# Side-chain swaps in an antibody against an SCP2 domain protein

The target is an SCP2 domain-containing protein from Planctomycetota.

Target sequence: MAYIRMNERPEIPDYITHTEYFNHLLKDRVNNSPISKIPNLSAIIQFEITDRGKGIWYVVVENGFVTEVTKEMLEKPTCVFILDSDTFLSILRREITPQKAFFKGKVTIKGNMLLALKMNILVEYM

Starting antibody variable domains: VH: QVQLVQSGAEVKKPGASVKVSCKASGYDEEINNSHWVRQAPGQGLEWMGYIIPKQGIEKYNEKFRGKATMTSDTSASTAYMELSSLRSDDTAVYYCARMSDDGITLEYWGQGTTVTVSS VL: DIVMTQSPSTLSASVGDRVTITCKASQDLGGELAWYQQKPGKAPKLLISDTDTLQSGVPSRFSGSGSGTEFTLTISSLQPDDFATYFCQQMNMLSATFGQGTKLEIK

Predicted structure:
Amino acid sequence: MAYIRMNERPEIPDYITHTEYFNHLLKDRVNNSPISKIPNLSAIIQFEITDRGKGIWYVVVENGFVTEVTKEMLEKPTCVFILDSDTFLSILRREITPQKAFFKGKVTIKGNMLLALKMNILVEYM
Amino acid sequence: QVQLVQSGAEVKKPGASVKVSCKASGYDEEINNSHWVRQAPGQGLEWMGYIIPKQGIEKYNEKFRGKATMTSDTSASTAYMELSSLRSDDTAVYYCARMSDDGITLEYWGQGTTVTVSS
Amino acid sequence: DIVMTQSPSTLSASVGDRVTITCKASQDLGGELAWYQQKPGKAPKLLISDTDTLQSGVPSRFSGSGSGTEFTLTISSLQPDDFATYFCQQMNMLSATFGQGTKLEIK
């Protein structure tokens, strides 16, 4: 089945926590339809949030589309982002770019740095 | 206010090495990056690489991999760039630079260090 | 790698002229583009960040615009102090790239 062009993502509510974002806002969108198109990308992206109900979430991209969001451990993530809740939410709200956050030391990145560049694109659809 | 002061001009023979220093002062935040930029005589600006000591990250422009080695001494607020196996086409002004608070532009620049390689 | 191409390479103009310098990127930059001014014998000076954000102390006659892959620097009324070389620049986590420069000369 061919996917059509993905829609612009919804506005991120001011009141949302990162836990509510991953477990509900993002997960429910992914369950309803594929999110974002990043050509020729398949990856497992691990997000580790370090405070305010810290935790680890996995975002799965298959053939350019976000197809799964889960807290269930997935082995061998392609890229790992480690950041606090405020930084994560600021990136989602476009208050700081992932690149700016990286250079300011607000994000630790492990794994494939080329994938990290594509986070600017992914954030536009997440 | 932030100030970057580089070591003085160097004249070297082919095959030698040179180590340029860049001391930062007035930077209120923990130093999180150091960039190096080359400018050959009459030419444009050429990014050489960066280091982020806090994260243990070094990234080199492929052109300078194996030629340049960037290091830092965070306790002395000093970055270093060493060029090895110098050739005449390494003659250039070498700048250190540091990123702005917003994290994507090179706001602070050293005065430049002229390295001249002649036989 | 991202390629940054400036045009023109050299621009001759008179005091009072409006000048425009163009920078084209090989990839979408998402608005993360900077402009620098460099005078002979001096280090580059940051003029504009994020496409259109003027740095403190930069005269209001300088402005930036653009999006995606094409960006412009405009000087609305050229002053004697503005004769210099101008560079655009992008940066990401893997590399930074300067345009080749535009030398702005007095006519």
């Amino acid at each position: 089945m061919a996917y059509i062009r993905m829609n612009e993502r919804p506005e991120i509510p001011d009141y949302i926590t990162h836990t509510e974002y991953f477990n509900h806002l993002l997960k429910d969108r992914v369950n309803n339809s594929p999110i974002s198109k990043i050509p020729n990308l398949s990856a497992i992206i691990q997000f580790e949030i370090t405070d305010r109900g810290k935790g680890i979430w996995y975002v799965v991209v298959e053939n350019g589309f976000v197809t799964e969001v889960t807290k269930e451990m997935l082995e061998k993530p392609t890229c790992v982002f480690i950041l606090d809740s405020d930084t994560f939410l600021s990136i989602l709200r476009r208050e700081i770019t992932p690149q700016k956050a990286f250079f300011k030391g607000k994000v630790t990145i492990k794994g494939n740095m080329l994938l990290a560049l594509k986070m600017n694109i992914l954030v536009e659809y997440m | 206010q932030v100030q970057l002061v580089q070591s003085g001009a160097e004249v070297k023979k082919p095959g030698a090495s040179v180590k340029v220093s860049c001391k930062a002062s007035g930077y209120d935040e923990e130093i999180n990056n150091s960039h190096w930029v080359r400018q050959a005589p009459g030419q444009g600006l050429e990014w050489m690489g960066y280091i982020i000591p806090k994260q243990g990250i070094e990234k080199y422009n492929e052109k300078f991999r194996g030629k340049a080695t960037m290091t830092s001494d965070t306790s002395a607020s000093t970055a270093y760039m060493e060029l090895s196996s110098l050739r005449s086409d390494d003659t250039a002004v070498y700048y250190c630079a540091r990123m702005s608070d917003d994290g994507i532009t090179l706001e602070y620049w050293g005065q430049g260090t002229t390295v001249t390689v002649s036989s | 790698d991202i390629v940054m191409t400036q045009s023109p390479s050299t621009l001759s103009a008179s005091v009072g002229d409006r000048v425009t310098i163009t920078c084209k990127a090989s990839q979408d930059l998402g608005g993360e583009l900077a402009w620098y001014q460099q005078k002979p014998g001096k280090a580059p000076k940051l003029l504009i960040s994020d496409t259109d954000t003027l740095q403190s102390g930069v005269p209001s006659r300088f402005s930036g615009s653009g999006s995606g892959t094409e960006f412009t620097l405009t000087i609305s009324s050229l002053q004697p102090d503005d004769f210099a070389t101008y560079f655009c620049q992008q940066m990401n986590m893997l590399s930074a790239t300067f345009g080749q420069g535009t030398k702005l000369e007095i006519k």

The site is mostly helical, combining hydrophobic target residues (Phe102, Phe103, Met113, Leu117) with polar ones (Gln99, Lys100, Lys104, Asn120). Numbering runs sequentially along each chain. All structures and outcomes here are computed rather than measured. Each round modifies the parent, the best design so far.

## Round 1: light-chain Glu32 to Leu and Asp50 to Trp

Q: Is the predicted effect on affinity positive, negative, or null?

A: Strongly negative. In the parent, Glu32 (CDR-L1) hydrogen-bonds to target Thr97 and Gln99, and Asp50 (CDR-L2) forms a salt bridge with target Lys100. Hydrophobic replacements probably forfeit these bonds, though the variant cannot be placed reliably.

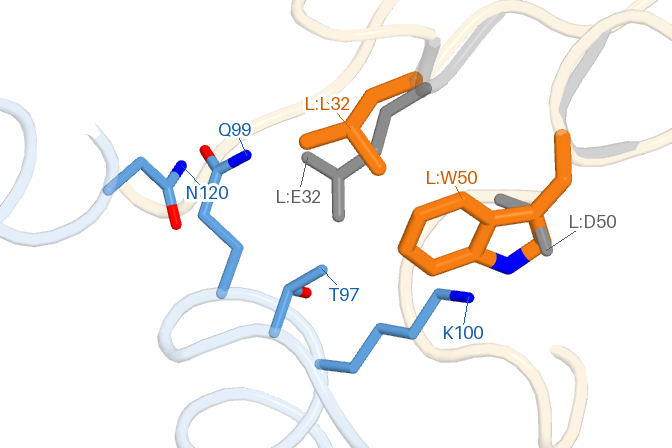
Light-chain Glu32 to Leu and Asp50 to Trp, overlaid near target Thr97, Gln99 and Lys100, with old side chains gray, new ones orange and target residues blue. The close-ups each come from a single predicted structure, whose polar contacts are dashed; some don't hold up in repeat predictions, and the text doesn't count them.

## Round 2: heavy-chain Tyr50 to Val, Gln55 to Arg and Ile104 to Ser

Q: Which label fits the prediction: beneficial, detrimental, or neutral?

A: Severely detrimental. In CDR-H2, Tyr50 rests against target Phe103 and Gln55 hydrogen-bonds to the target's Val107 backbone. Ile104 (CDR-H3) meets target Lys100. Shrinking two side chains may cost packing, but no dependable pose emerges to show it.

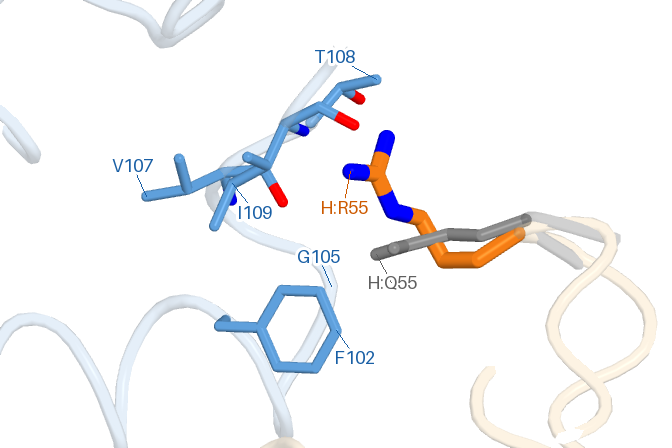
Heavy-chain Gln55 to Arg, overlaid near target Phe102 and Val107.

## Round 3: heavy-chain Asn33 to Thr; light-chain Met93 to Ile

Q: Before I order this pair, is it expected to hurt binding?

A: No, it is predicted to help, and both swaps carry forward. Thr33 (CDR-H1) only grazes target Phe103, as Asn did. Ile93 (CDR-L3) no longer reaches target Ile109 but keeps Gln99, Phe102, Phe103, Met113, Ala116 and Leu117. A less flexible hydrophobe may suit this patch, though neither swap is tested alone.

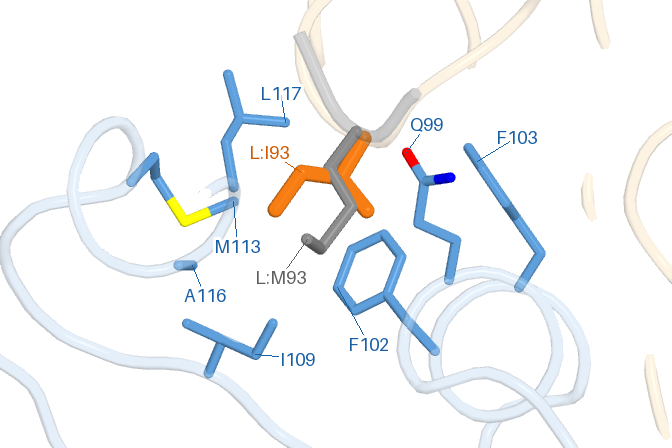
Light-chain Met93 to Ile among target Phe102, Phe103, Ile109 and Leu117.

## Round 4: heavy-chain Ile31 to Val, Thr33 to Val and Gly103 to Phe

Q: Do these swaps tighten or loosen the modelled complex?

A: Neither appreciably, so the parent stays. In CDR-H1, Val31 keeps contact with target Lys104 and Val33 settles against target Phe103. The new CDR-H3 phenylalanine meets target Lys100, Phe103 and Lys104, and its backbone bonds to Gln99. Losses may offset this: light-chain Glu32 releases its bond to target Gln99, and light-chain Ile93 trades target Phe103 and Leu117 for Met119.

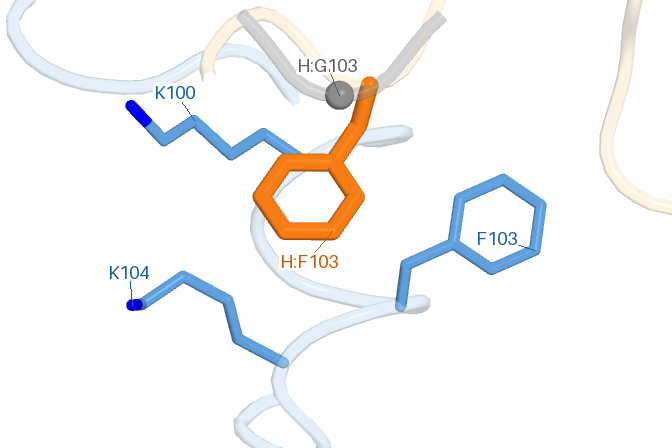
Heavy-chain Gly103 to Phe beside target Lys100, Phe103 and Lys104.

## Round 5: heavy-chain Ile57 to Val; light-chain Asn92 to Trp and Leu94 to Ser

Q: Is the computed effect on affinity positive, negative, or null?

A: Negative. Shortening Ile57 (CDR-H2) loses target Phe102. In CDR-L3, Trp92 and Ser94 still touch target Leu117, but Ile93 leaves it, and position 94 gives up target Met113 and Leu114. Poorer hydrophobic coverage is a plausible cause.

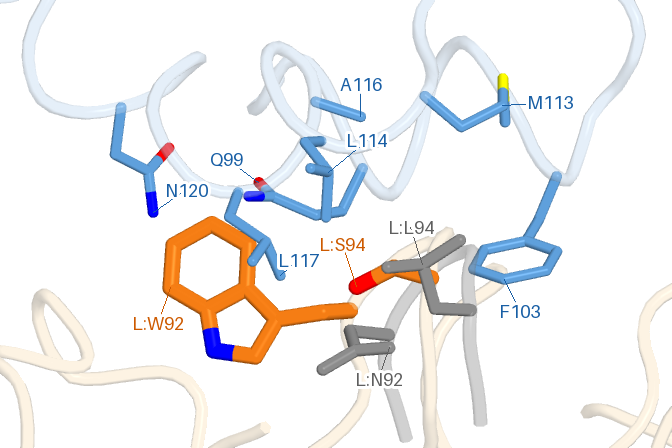
Light-chain Asn92 to Trp and Leu94 to Ser near target Met113, Leu114 and Leu117.

## Round 6: heavy-chain Gly103 to Ser; light-chain Glu32 to Tyr

Q: Is this pair predicted to be beneficial, detrimental, or neutral?

A: Roughly neutral, and neither swap is kept. Ser103 just brushes target Lys100, where glycine had no stable contact. Tyr32 lies against target Gln99 and Asn120, replacing a hydrogen bond to the former with one to the latter, perhaps an even trade.

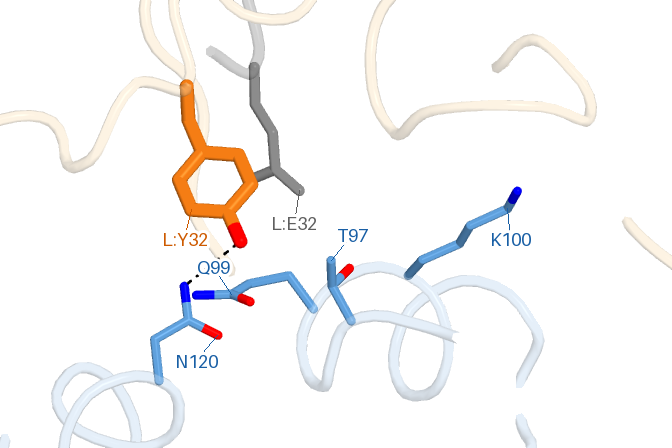
Light-chain Glu32 to Tyr near target Gln99 and Asn120.

## Round 7: heavy-chain Ile52 to Trp; light-chain Asp50 to Gln and Asn92 to Leu

Q: Should I expect these swaps to hurt binding?

A: Yes, predicted binding suffers badly. The parent's Ile52 (CDR-H2), Asp50 and Asn92 engage target Phe102, Lys100 and Leu117, respectively. Added bulk or lost charge could be responsible, but the variant's placement is too uncertain to tell.

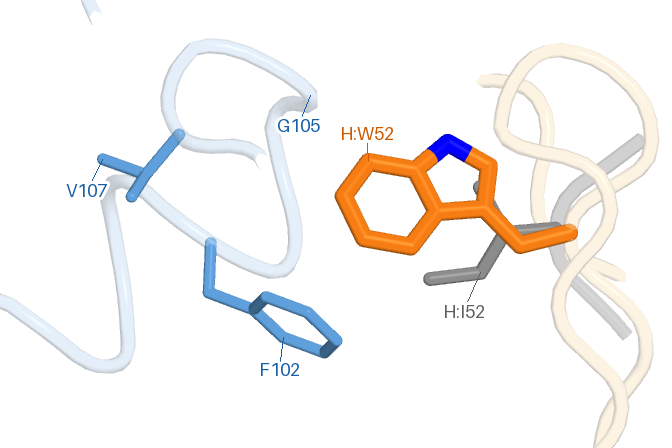
Heavy-chain Ile52 to Trp, overlaid near target Phe102, Gly105 and Val107.

## Round 8: heavy-chain Ile31 to Thr and Gly103 to His; light-chain Ile93 to Phe

Q: In the model, does the complex tighten or loosen?

A: It loosens. Thr31 only skims target Lys104, where Ile packed, and His103 scarcely reaches target Lys100. Position 93 loses target Phe103. Poorer packing may outweigh a new bond from heavy-chain Gln55 to the target's Phe102 backbone.

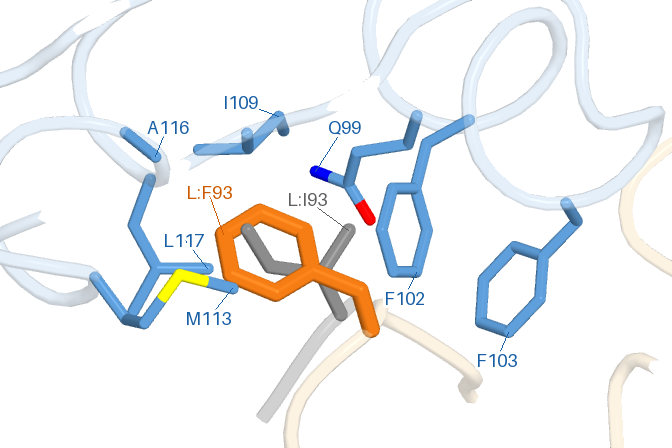
Light-chain Ile93 to Phe among target Phe102, Phe103 and Leu117.

## Round 9: heavy-chain Glu29 to Ser and Ile31 to Ser

Q: Is the expected effect on affinity positive, negative, or null?

A: Essentially null, so the parent stays. Position 29 (CDR-H1) has no lasting contact either way. Ser31 gives up packing against target Lys104, suggesting that contact is dispensable.

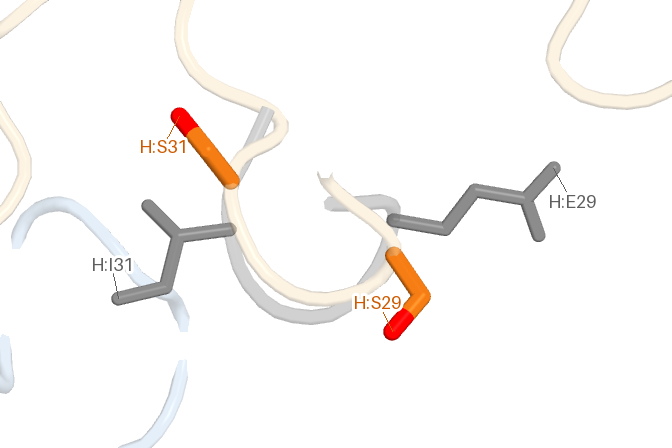
Heavy-chain Glu29 to Ser and Ile31 to Ser, with no target residue close enough to draw.

## Round 10: light-chain Met91 to Trp and Asn92 to Leu

Q: Beneficial, detrimental, or neutral: which does the model predict?

A: Highly detrimental. In the parent's CDR-L3, Met91 touches target Phe103 and Asn92 touches target Leu117. Tryptophan may crowd the interface, though without a trustworthy pose that is conjecture.

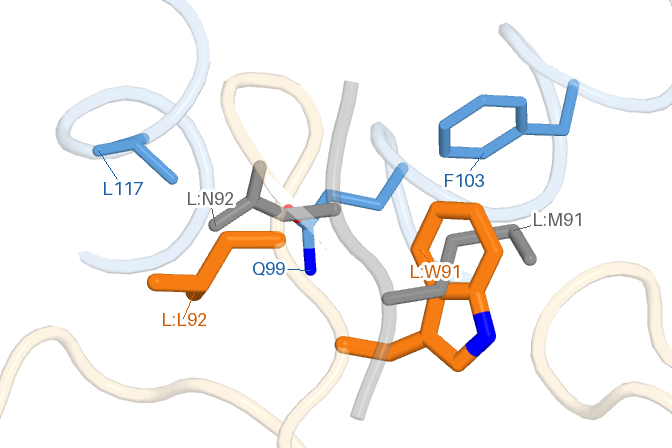
Light-chain Met91 to Trp and Asn92 to Leu near target Gln99, Phe103 and Leu117.

## Round 11: heavy-chain Glu29 to Ser and Glu30 to Asp; light-chain Glu32 to Tyr

Q: Before these go on the order sheet, do they hurt predicted binding?

A: No, they help, and all three enter the parent. Ser29 remains out of contact, while Asp30 (CDR-H1) brushes target Lys104 instead of Lys106. Tyr32 exchanges a hydrogen bond to target Gln99 for packing against Thr97 and Gln99, and light-chain Ile93 loses target Met113 and Ala116. These contacts do not clearly explain the gain. Only Asp30 is previously untried, but the combination may matter.

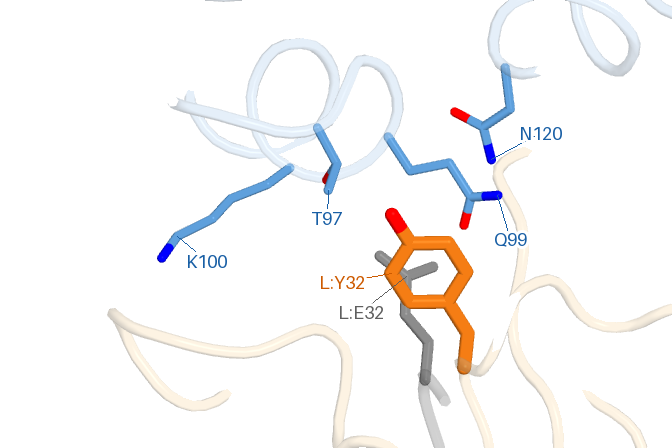
Light-chain Glu32 to Tyr near target Thr97 and Gln99.

## Round 12: heavy-chain Ile31 to Gly, Tyr50 to Met and Gly103 to Ser

Q: Does this trio tighten or loosen the modelled complex?

A: It tightens it and is carried forward. Gly31 drops contact with target Phe103 and Lys104, Met50 retains target Phe103, and Ser103 gains a backbone hydrogen bond to target Lys100. Heavy-chain Lys54 now meets target Lys104, and heavy-chain Gln55 takes over from Ile57 at target Phe102, also bonding to its backbone. The loops may be seating better together.

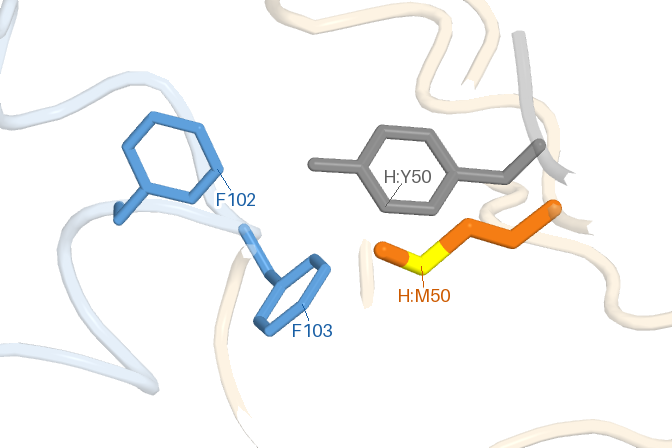
Heavy-chain Tyr50 to Met beside target Phe102 and Phe103.

## Round 13: heavy-chain Ser34 to Tyr and Ile57 to Thr

Q: Is the modelled effect on affinity positive, negative, or null?

A: Sharply negative. Neither new residue holds a target contact, and Ile57 only grazed target Phe102. Heavy-chain Thr33 trades packing on target Phe103 for hydrogen bonds, Ile52 shifts from that residue to target Phe102, and Lys54 leaves target Lys104. The harm seems indirect, perhaps from Tyr34 distorting CDR-H1.

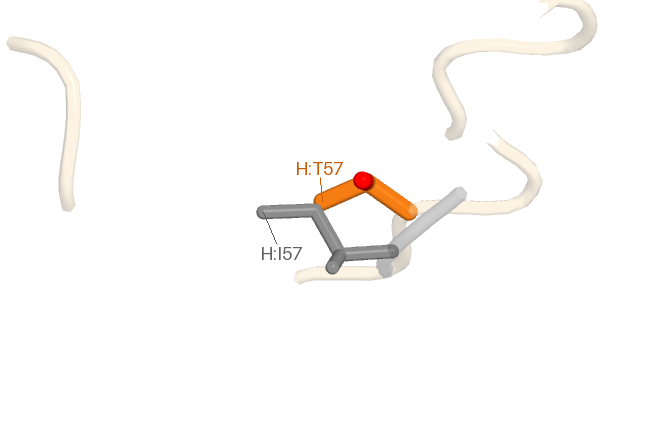
Heavy-chain Ile57 to Thr, with no target residue close enough to draw.

## Round 14: heavy-chain Asp30 to Thr, Ser100 to Gly and Ser103 to Phe

Q: Is the computed verdict beneficial, detrimental, or neutral?

A: Detrimental. Target Lys100 loses its salt bridge with Asp30 and backbone hydrogen bonds from both CDR-H3 serines. Light-chain bonds to target Gln99 and Asn120 also disappear. The new phenylalanine covers target Gln99, Lys100 and Phe103, apparently without compensating.

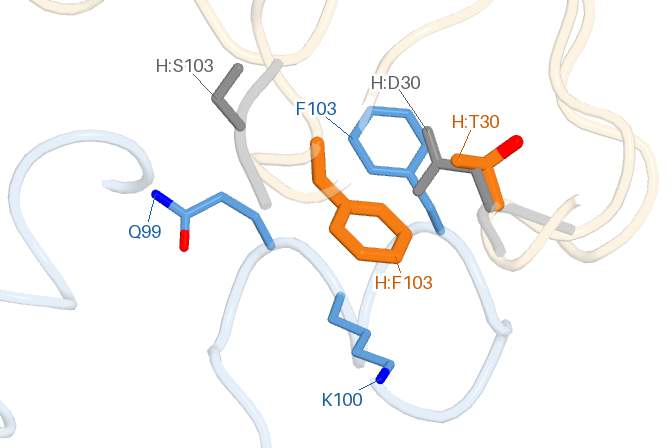
Heavy-chain Asp30 to Thr and Ser103 to Phe near target Gln99, Lys100 and Phe103.

## What this target wants

The best design comes from round 12 and includes the swaps from rounds 3 and 11. It is predicted to bind far better than the start.

Final sequences: VH: QVQLVQSGAEVKKPGASVKVSCKASGYDSDGNTSHWVRQAPGQGLEWMGMIIPKQGIEKYNEKFRGKATMTSDTSASTAYMELSSLRSDDTAVYYCARMSDDSITLEYWGQGTTVTVSS VL: DIVMTQSPSTLSASVGDRVTITCKASQDLGGYLAWYQQKPGKAPKLLISDTDTLQSGVPSRFSGSGSGTEFTLTISSLQPDDFATYFCQQMNILSATFGQGTKLEIK

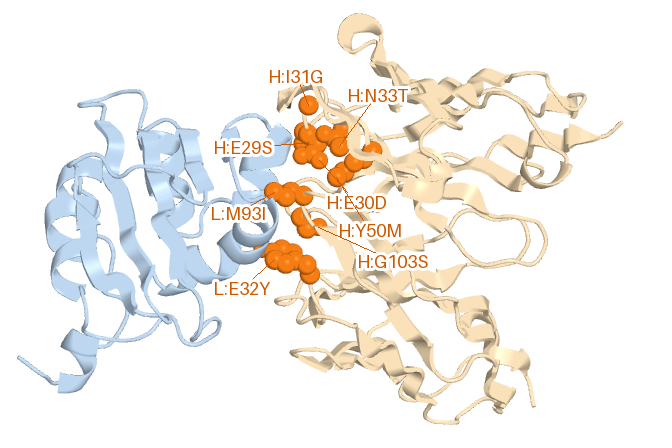
The final complex, with the target pale blue, the binder pale orange and changed side chains as orange spheres.

The predictions favor medium-sized, mostly hydrophobic side chains around target Phe103: heavy-chain Thr33, Met50, Ile52, Met99 and Ile104, plus light-chain Ile93. Light-chain Leu94 extends that cover to target Met113 and Leu117.

Around this core, they favor polar partners. Heavy-chain Asp30 and the backbone bonds of Ser100 and Ser103 hold target Lys100, heavy-chain Gln55 bonds to the target backbone, and light-chain Tyr32 engages target Gln99 and Asn120.

They disfavor combinations that remove those Lys100 partners, replace light-chain Asp50 or Asn92, or put aromatics at heavy-chain 34 or 52 or light-chain 91 to 93. Because the swaps come in groups, each single-position preference remains an inference.